Engineer: The site on this target is mostly greasy. Prolines, leucines and isoleucines crowd its loops and strands, with polar backbone groups exposed between them. A binder has to cover the grease and still satisfy those polar groups. The target is a pilus assembly protein from Pseudomonas avellanae, possibly one domain of it, and the binder is a small three-helix protein.
Target sequence: SETAQSFNAAASEAVRRSVALSPTVTNYNTLLTRQAQSVVMSQLSWMPPALGFSASYTSVTYTAGVLTVTIQYPKTRLTQVLPLLTLPGIGEIPRLPTNLTAQASLQLVP
Starting binder, the first parent sequence: DEDEEEEEIEEIIENFLLLEKVKKEKLSEKTKRKKVVKIIEKLLRIIGKQIYKHFKNKSDDKQKEIKKEFKEYKKKVYKKFFKIFVDNN

Backbone model:
Amino acid sequence: SETAQSFNAAASEAVRRSVALSPTVTNYNTLLTRQAQSVVMSQLSWMPPALGFSASYTSVTYTAGVLTVTIQYPKTRLTQVLPLLTLPGIGEIPRLPTNLTAQASLQLVP
Amino acid sequence: DEDEEEEEIEEIIENFLLLEKVKKEKLSEKTKRKKVVKIIEKLLRIIGKQIYKHFKNKSDDKQKEIKKEFKEYKKKVYKKFFKIFVDNN
Repeated sequence: SETAQSFNAAASEAVRRSVALSPTVTNYNTLLTRQAQSVVMSQLSWMPPALGFSASYTSVTYTAGVLTVTIQYPKTRLTQVLPLLTLPGIGEIPRLPTNLTAQASLQLVP
Repeated sequence: DEDEEEEEIEEIIENFLLLEKVKKEKLSEKTKRKKVVKIIEKLLRIIGKQIYKHFKNKSDDKQKEIKKEFKEYKKKVYKKFFKIFVDNN
């Protein structure tokens, strides 16, 4: 659960820091995404390099005044280094969720 | 409930942290290999536990097949992890 808590903390921190960026700036969505990705990369710098956490695993949406940062670490990245064992009639081992996911939201006041 | 899958992936990630720590330490290759073997065994225990859940209700012939597959899988894991975490290439 330590990893899930860290992902949640990173998403929350990225959301919190995004408050400083004005929605009126040119290329707001791009700057917002870049900043959130940078914050998450910094917060998750403890991740083992072999697991290859990428900035692209962080996404941002801004809808109806609600800012949401989502982190999705795909199992396909993990299996690049940890082979899967496929057993007929049983399936793939280890059994893994499609993504390790964390999300944080903040309503940006009018 | 489904907390077991989350706990297992957390344990897998923990083992990769340990592997990266060994990779960074100034140790002889022999010492690194010994440490990496211990961490691989922990990872393989996680995988073996999941296999056992599906394995215990299978016929003797199927159990032998599964044990053979797991043995080959272990070889793949050792080869790959030694290349990544021990070899200096």

Analyst: One caution first: no measured affinities support the binding calls here, which are predictions, and the structures are computed models too. In the starting model, helix 1 of the binder lies along target Pro48, Leu78, Leu82 and Leu96, helix 2 covers Ile90 and Ile93, and helix 3 runs past Pro83, Leu85 and Leu87.

Engineer: The first candidate carries one mutation in helix 1, L17T. Does it leave the predicted binding affinity intact?

Analyst: Yes, predicted affinity is about the same, and the parent sequence stays as it was. Binder Leu17 packs against target Trp46 and Pro48. Thr17 is smaller and more polar, and only grazes Pro48, while binder Ile13 picks up Trp46. The leucine's contact is probably worth little here.

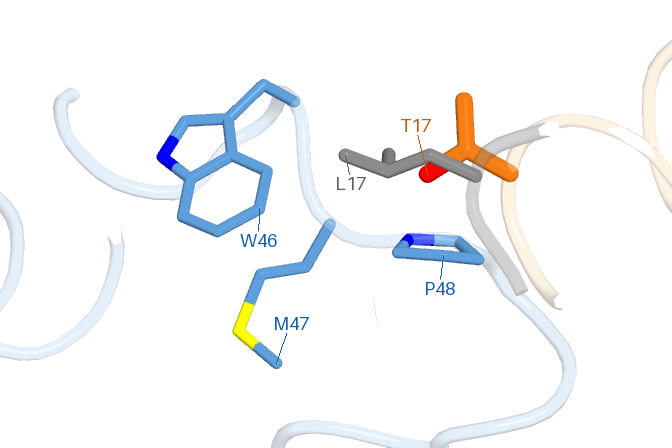
Close-up of L17T, with the old side chain in gray, the new one in orange and target residues Trp46, Met47 and Pro48 in blue. These views use one predicted model apiece and draw its polar contacts as dashes; the discussion ignores those that don't recur across predictions.

Engineer: Tell me what E20R + H54Y, in helices 1 and 2, does to predicted affinity for the target.

Analyst: Lowers it, so neither mutation is kept. Binder Glu20 packs on target Pro48 and Pro49 and hydrogen-bonds through its side chain to the backbone of Ala50. Arg20 has no steady contact with the target. Tyr54 still packs on Ile90, as His54 does. Reversing the charge at position 20 plausibly hurts, but the two mutations arrive together and can't be separated here.

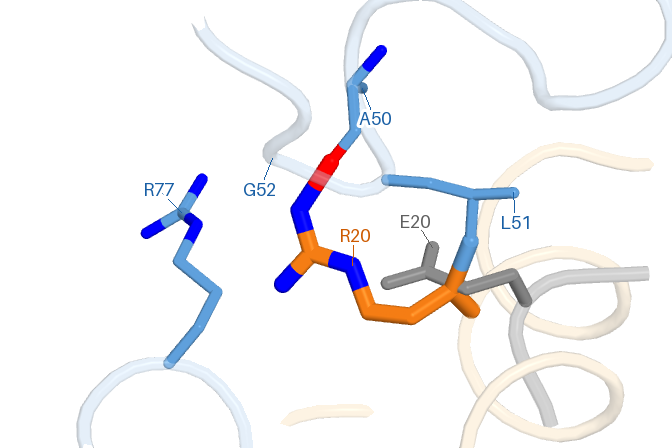
Close-up of E20R, with the old binder laid onto the new pose and target residues Ala50, Leu51, Gly52 and Arg77 drawn.

Engineer: Hypothetically, would I12M + F16L, both in helix 1, make this binder better or worse?

Analyst: Worse, by prediction, and the parent sequence is unchanged. Binder Ile12 leaves target Leu78 and Leu82, and Met12 packs on Pro94 instead. Phe16 packs firmly on Pro48, Leu51, Leu82 and Val81, whereas Leu16 loses Pro48 and touches the others only loosely. Binder Glu20 also loses Pro49 and its hydrogen bond to Ala50. Leucine lacks the broad aromatic face of phenylalanine, which may matter, though the pair hides each share.

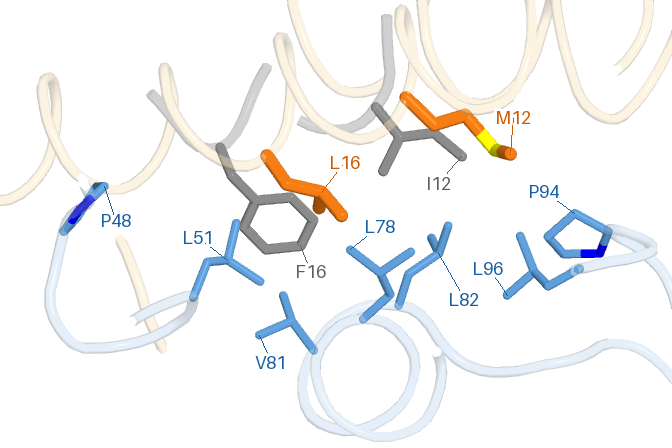
Close-up of I12M + F16L, with target residues Pro48, Leu51, Leu78, Val81, Leu82, Pro94 and Leu96 drawn.

Engineer: Next is I13W + E20V, again in helix 1. Does predicted affinity stay intact?

Analyst: No, predicted affinity drops, and the parent sequence stands. Binder Ile13 sits on target Thr3 and Leu51, but Trp13 swings to Phe7, Tyr73, Leu78 and Leu100. Val20 gains Trp46 and Leu51, keeps Pro48, and gives up the hydrogen bond to the backbone of Ala50. Valine can't replace that polar contact, a likely cost, but this candidate doesn't show which mutation matters more.

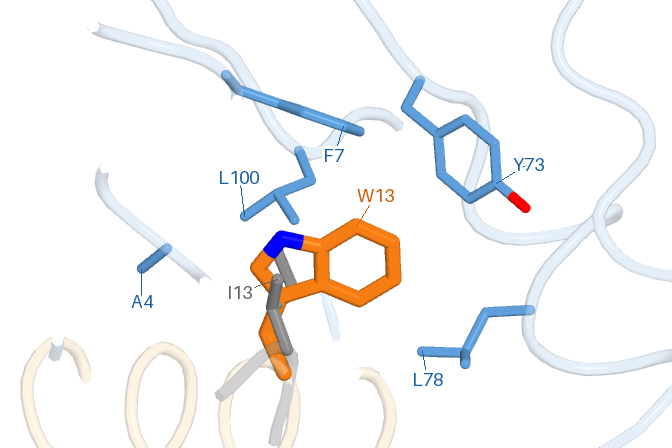
Close-up of I13W, with the old binder laid onto the new pose and target residues Ala4, Phe7, Tyr73, Leu78 and Leu100 drawn.

Engineer: Tell me what F16H alone does to predicted affinity.

Analyst: Lowers it, and the phenylalanine stays. His16 keeps target Leu51 and Val81 but loses Pro48 and Leu82. Nearby, binder Ile13 trades Leu51 for Tyr73 and Leu78, and Glu20 again loses Pro49 and its hydrogen bond to Ala50. Histidine is aromatic but more polar than phenylalanine, so it probably suits this greasy patch less well.

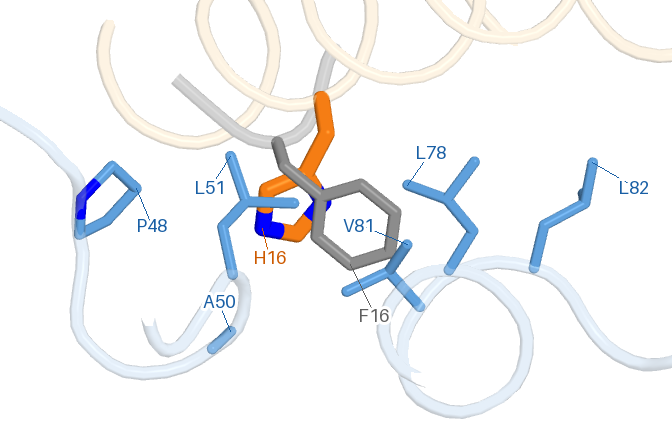
Close-up of F16H, with target residues Pro48, Ala50, Leu51, Leu78, Val81 and Leu82 drawn.

Engineer: Would F85V, near the end of helix 3, make the binder better or worse?

Analyst: Neither, by prediction: it ranks about the same, and the parent sequence is kept. Binder Phe85 packs on target Ala50, and Val85 makes no steady contact. In helix 1, Ile9 loses Pro97 and Phe16 loses Pro48, while Ile13 swaps Leu51 for Leu78. Alanine is small, so the lost contact may simply be a minor one.

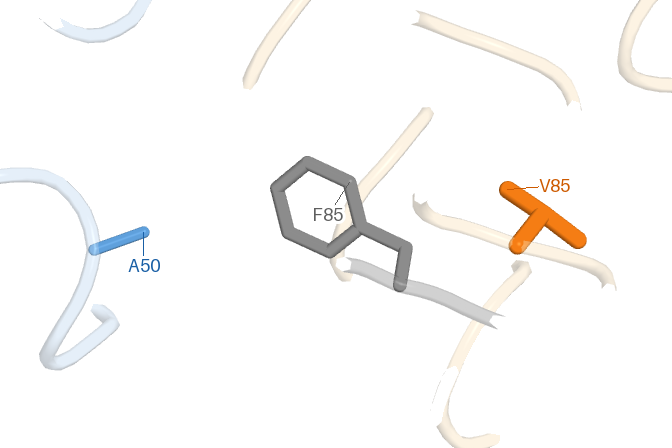
Close-up of F85V, with target residue Ala50 drawn.

Engineer: Now E10L + Q50F, on helices 1 and 2. Is predicted affinity left intact?

Analyst: No, it drops by a wide margin, and neither mutation is adopted. Binder Glu10 hydrogen-bonds to target Thr3, both side chain and backbone, and Gln50 hydrogen-bonds to the backbone of Arg95 while packing on Ile93 and Pro94. The model places neither replacement reliably, so there are no new contacts to read. Both swaps put a greasy side chain where a polar one has a hydrogen bond, a plausible reason for the loss, but the blame can't be divided.

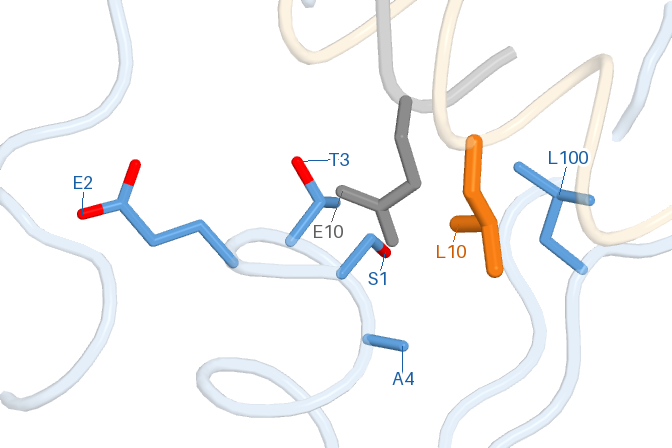
Close-up of E10L, with target residues Ser1, Glu2, Thr3, Ala4 and Leu100 drawn.

Engineer: Tell me what E20V does to predicted affinity without I13W beside it.

Analyst: Lowers it, so Glu20 remains. Val20 packs on target Trp46, Met47 and Leu51, but Pro48, Pro49 and the hydrogen bond to Ala50 are gone. The whole pose shifts, and binder Ile9 loses Leu96 and Pro97. More greasy contact at position 20 apparently doesn't repay the lost polar one. This also shows that E20V is harmful by itself in the predictions, leaving the share of I13W in the earlier pair unknown.

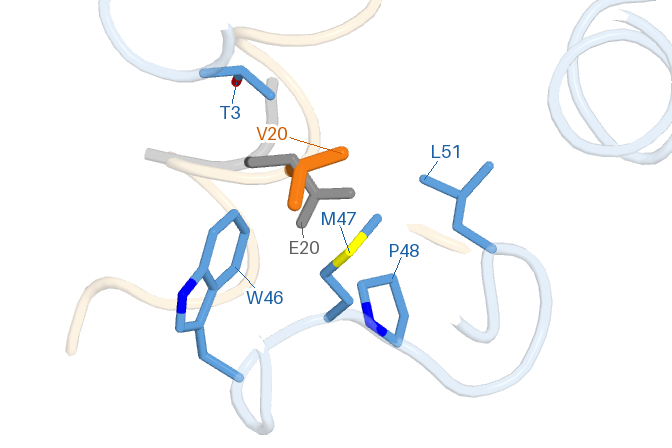
Close-up of E20V, with the old binder laid onto the new pose and target residues Thr3, Trp46, Met47, Pro48 and Leu51 drawn.

Engineer: Hypothetically, is F70W + K80E, in helix 3, better or worse?

Analyst: Worse, by prediction, and the parent sequence doesn't change. Trp70 packs on target Leu85, which Phe70 only brushes. Binder Lys80, however, hydrogen-bonds to the backbone of the target's Gln80 and packs on Val81 and Pro83, and Glu80 holds none of these. The reversed charge is a likely reason for that local loss, though the overall drop belongs to the pair.

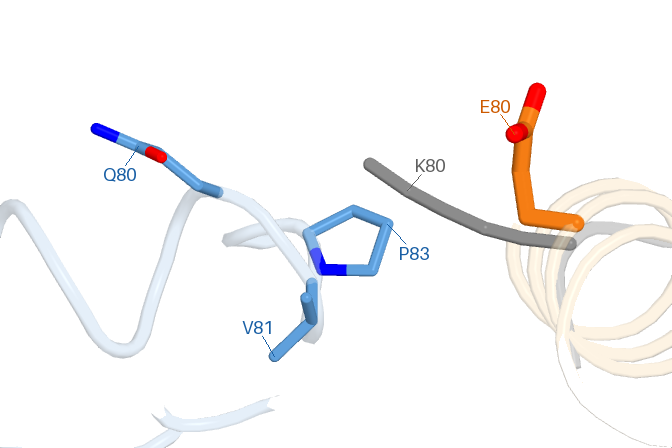
Close-up of K80E, with target residues Gln80, Val81 and Pro83 drawn.

Engineer: Does E10K + I47Y, in helices 1 and 2, leave predicted affinity intact?

Analyst: No, predicted affinity drops, and both original residues stay. Lys10 loses the hydrogen bonds to target Thr3 and packs on Ser1 instead. Tyr47 keeps Pro94 and adds Leu85 and Ile93, yet the pair still ranks lower. Reversing the charge at position 10 may outweigh the added packing, but neither mutation is tested alone.

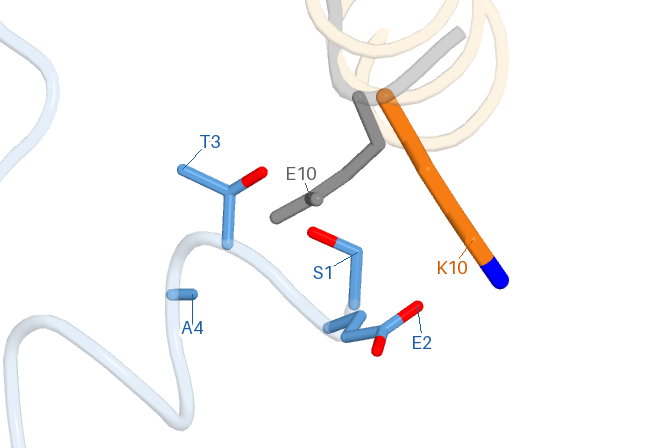
Close-up of E10K, with target residues Ser1, Glu2, Thr3 and Ala4 drawn.

Engineer: Tell me what K58L, in the loop between helices 2 and 3, does to predicted affinity.

Analyst: Raises it, and K58L is carried forward in a new parent sequence. Binder Lys58 hardly meets target Ile90, whereas Leu58 packs on it. Nearby, binder Ile51 and Ile66 gain Leu87 and Glu65 gains Pro88, while Tyr73 loses Leu84 and Lys80 loses Pro83. A greasy side chain probably suits isoleucine better than a charged one does.

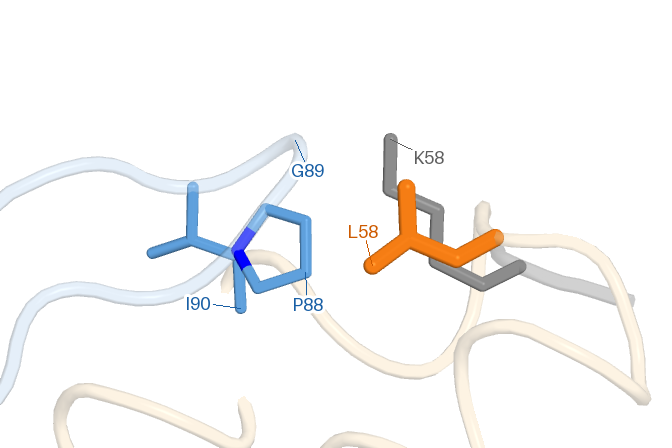
Close-up of K58L, with target residues Pro88, Gly89 and Ile90 drawn.

Engineer: On that new parent sequence, would I12V + Y73D make the binder better or worse?

Analyst: Much worse, by prediction, so the K58L parent stands. Binder Ile12 packs on target Leu82. Tyr73, in helix 3, packs on Pro83 and Leu85 and hydrogen-bonds to the backbone of Pro83. Neither new side chain is placed with confidence. A small, charged aspartate is a poor substitute for an aromatic ring against proline and leucine, which may contribute, but the pair leaves this unproven.

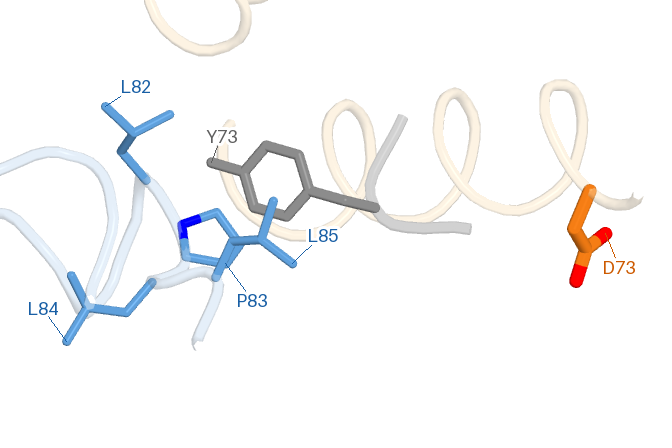
Close-up of Y73D, with the variant laid onto the earlier design's pose and target residues Leu82, Pro83, Leu84 and Leu85 drawn.

Engineer: E20D keeps the acid in helix 1. Does predicted affinity stay intact?

Analyst: No, predicted affinity drops, and Glu20 is retained. Asp20 still packs on target Pro48 but loses Pro49 and the hydrogen bond to Ala50. Binder Ile13 and Phe16 lose Pro48, and Ile9 loses Leu100. Aspartate has the same charge on a shorter side chain, so length seems to matter as well as charge.

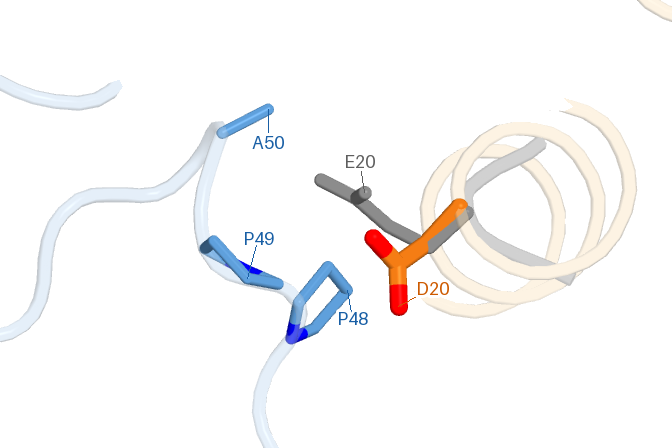
Close-up of E20D, with target residues Pro48, Pro49 and Ala50 drawn.

Engineer: Tell me what E5R, early in helix 1, does to predicted affinity.

Analyst: Leaves it about unchanged, and the parent sequence is kept. Both Glu5 and Arg5 only skim target Arg95. Opposite charges should favor glutamate there, but the contact is probably too loose for the swap to count.

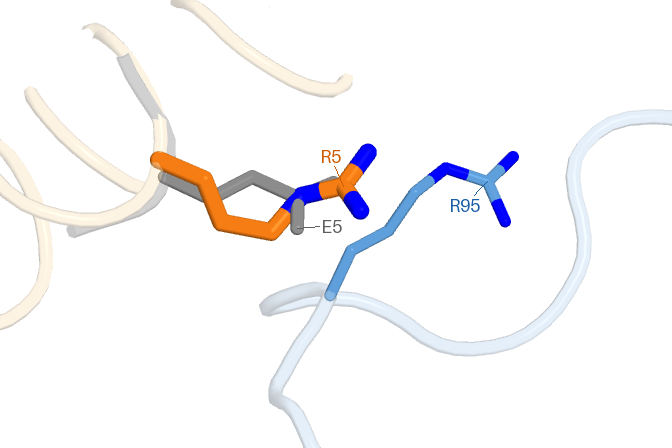
Close-up of E5R, with target residue Arg95 drawn.

Engineer: Is F70L + F85Q, in helix 3, better or worse?

Analyst: Worse, by prediction, and neither mutation is kept. Leu70 brushes target Leu85 just as Phe70 does, and Gln85 loses Ala50. The pose also shifts: binder Ile9 lets go of Leu96 and Leu100, and Glu10 loses its hydrogen bond to the backbone of Thr3. F85V gives up Ala50 too, without a predicted penalty, so the local contacts don't explain this drop.

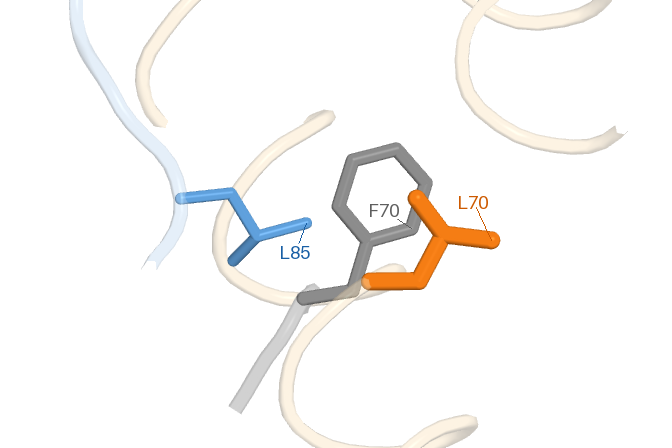
Close-up of F70L, with target residue Leu85 drawn.

Engineer: Q50W changes helix 2 alone. Is predicted affinity intact?

Analyst: No, it drops sharply, and Gln50 stays. Trp50 packs on target Ile90, Ile93 and Arg95, but loses Pro94 and the hydrogen bond to the backbone of Arg95. Extra aromatic surface apparently doesn't make up for the lost polar contact.

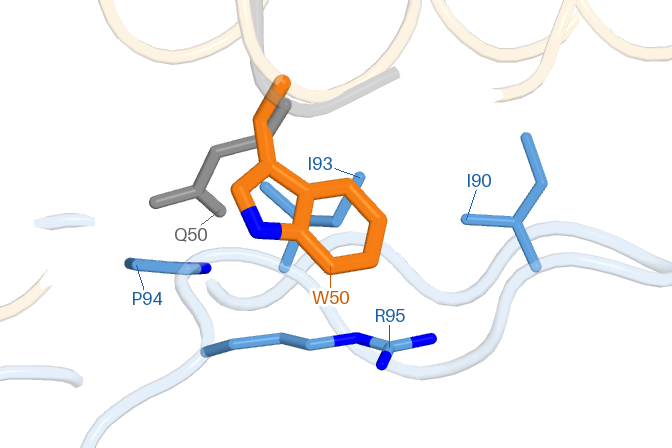
Close-up of Q50W, with target residues Ile90, Ile93, Pro94 and Arg95 drawn.

Engineer: Tell me what I9F + L17T, both in helix 1, does to predicted affinity.

Analyst: Raises it, by a large margin, and both mutations join K58L in the parent sequence. Binder Ile9 packs on target Leu96, Pro97 and Leu100. Phe9 keeps all three and adds Tyr73, Lys75 and Leu78. Thr17 only grazes Trp46 and Pro48, and Glu10 loses its hydrogen bonds to Thr3. The larger aromatic side chain probably covers more of this greasy patch. L17T alone is neutral in the starting sequence, which points toward I9F, but I9F is never isolated.

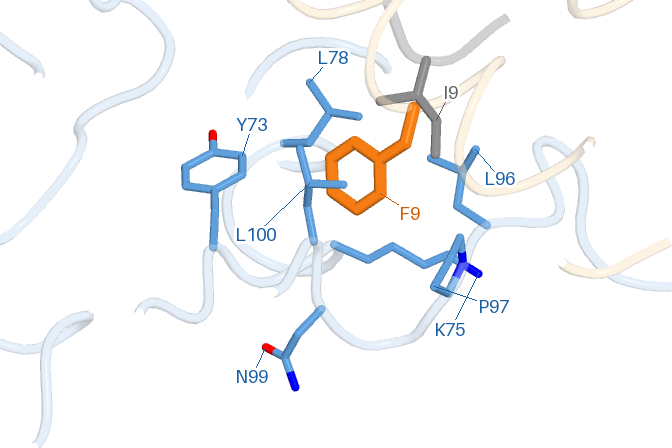
Close-up of I9F, with target residues Tyr73, Lys75, Leu78, Leu96, Pro97, Asn99 and Leu100 drawn.

Engineer: Which design is the overall best?

Analyst: The one carrying I9F + L17T + K58L, predicted to bind much more strongly than the start.
Final binder: DEDEEEEEFEEIIENFTLLEKVKKEKLSEKTKRKKVVKIIEKLLRIIGKQIYKHFKNLSDDKQKEIKKEFKEYKKKVYKKFFKIFVDNN

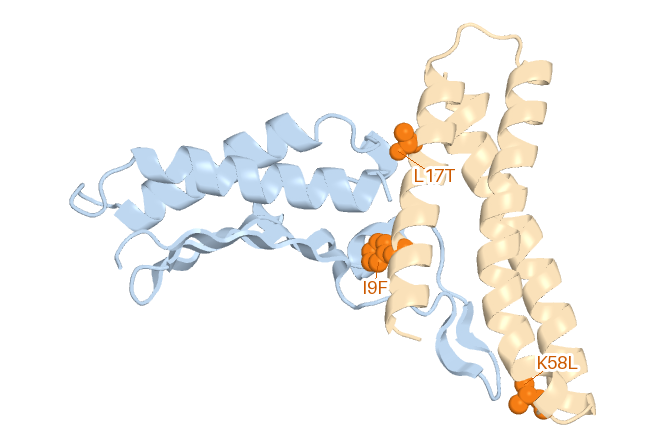
The whole final complex, with the target in pale blue, the binder in pale orange and the side chains that differ from the start as orange spheres.

Engineer: So what does this target want from a binder?

Analyst: The predictions favor greasy side chains over its greasy patches, with selected polar ones kept between them. Position 58 favors leucine against target Ile90. Position 9 appears to favor phenylalanine against Leu78, Leu96, Pro97 and Leu100, with the doubt that L17T comes along. Position 16 favors phenylalanine: histidine alone ranks worse, as does leucine paired with I12M.

Engineer: And the polar positions?

Analyst: Position 20 favors glutamate. Valine and aspartate each rank worse alone, and arginine does so in a pair. The hydrogen bond to Ala50 may not be the whole reason, since the final model keeps Glu20 on Pro48 and Pro49 without it. Position 50 favors glutamine, which holds the backbone of Arg95: tryptophan alone ranks much worse, as does phenylalanine paired with E10L.

Engineer: What should a designer avoid?

Analyst: Trading a hydrogen-bonding side chain for greasy bulk, as at positions 20 and 50. Keeping Glu10, Tyr73 and Lys80 is also prudent, though their replacements are tested only in pairs. Positions 5, 17 and 85 look more forgiving, with arginine, threonine and valine respectively each costing little when tried alone.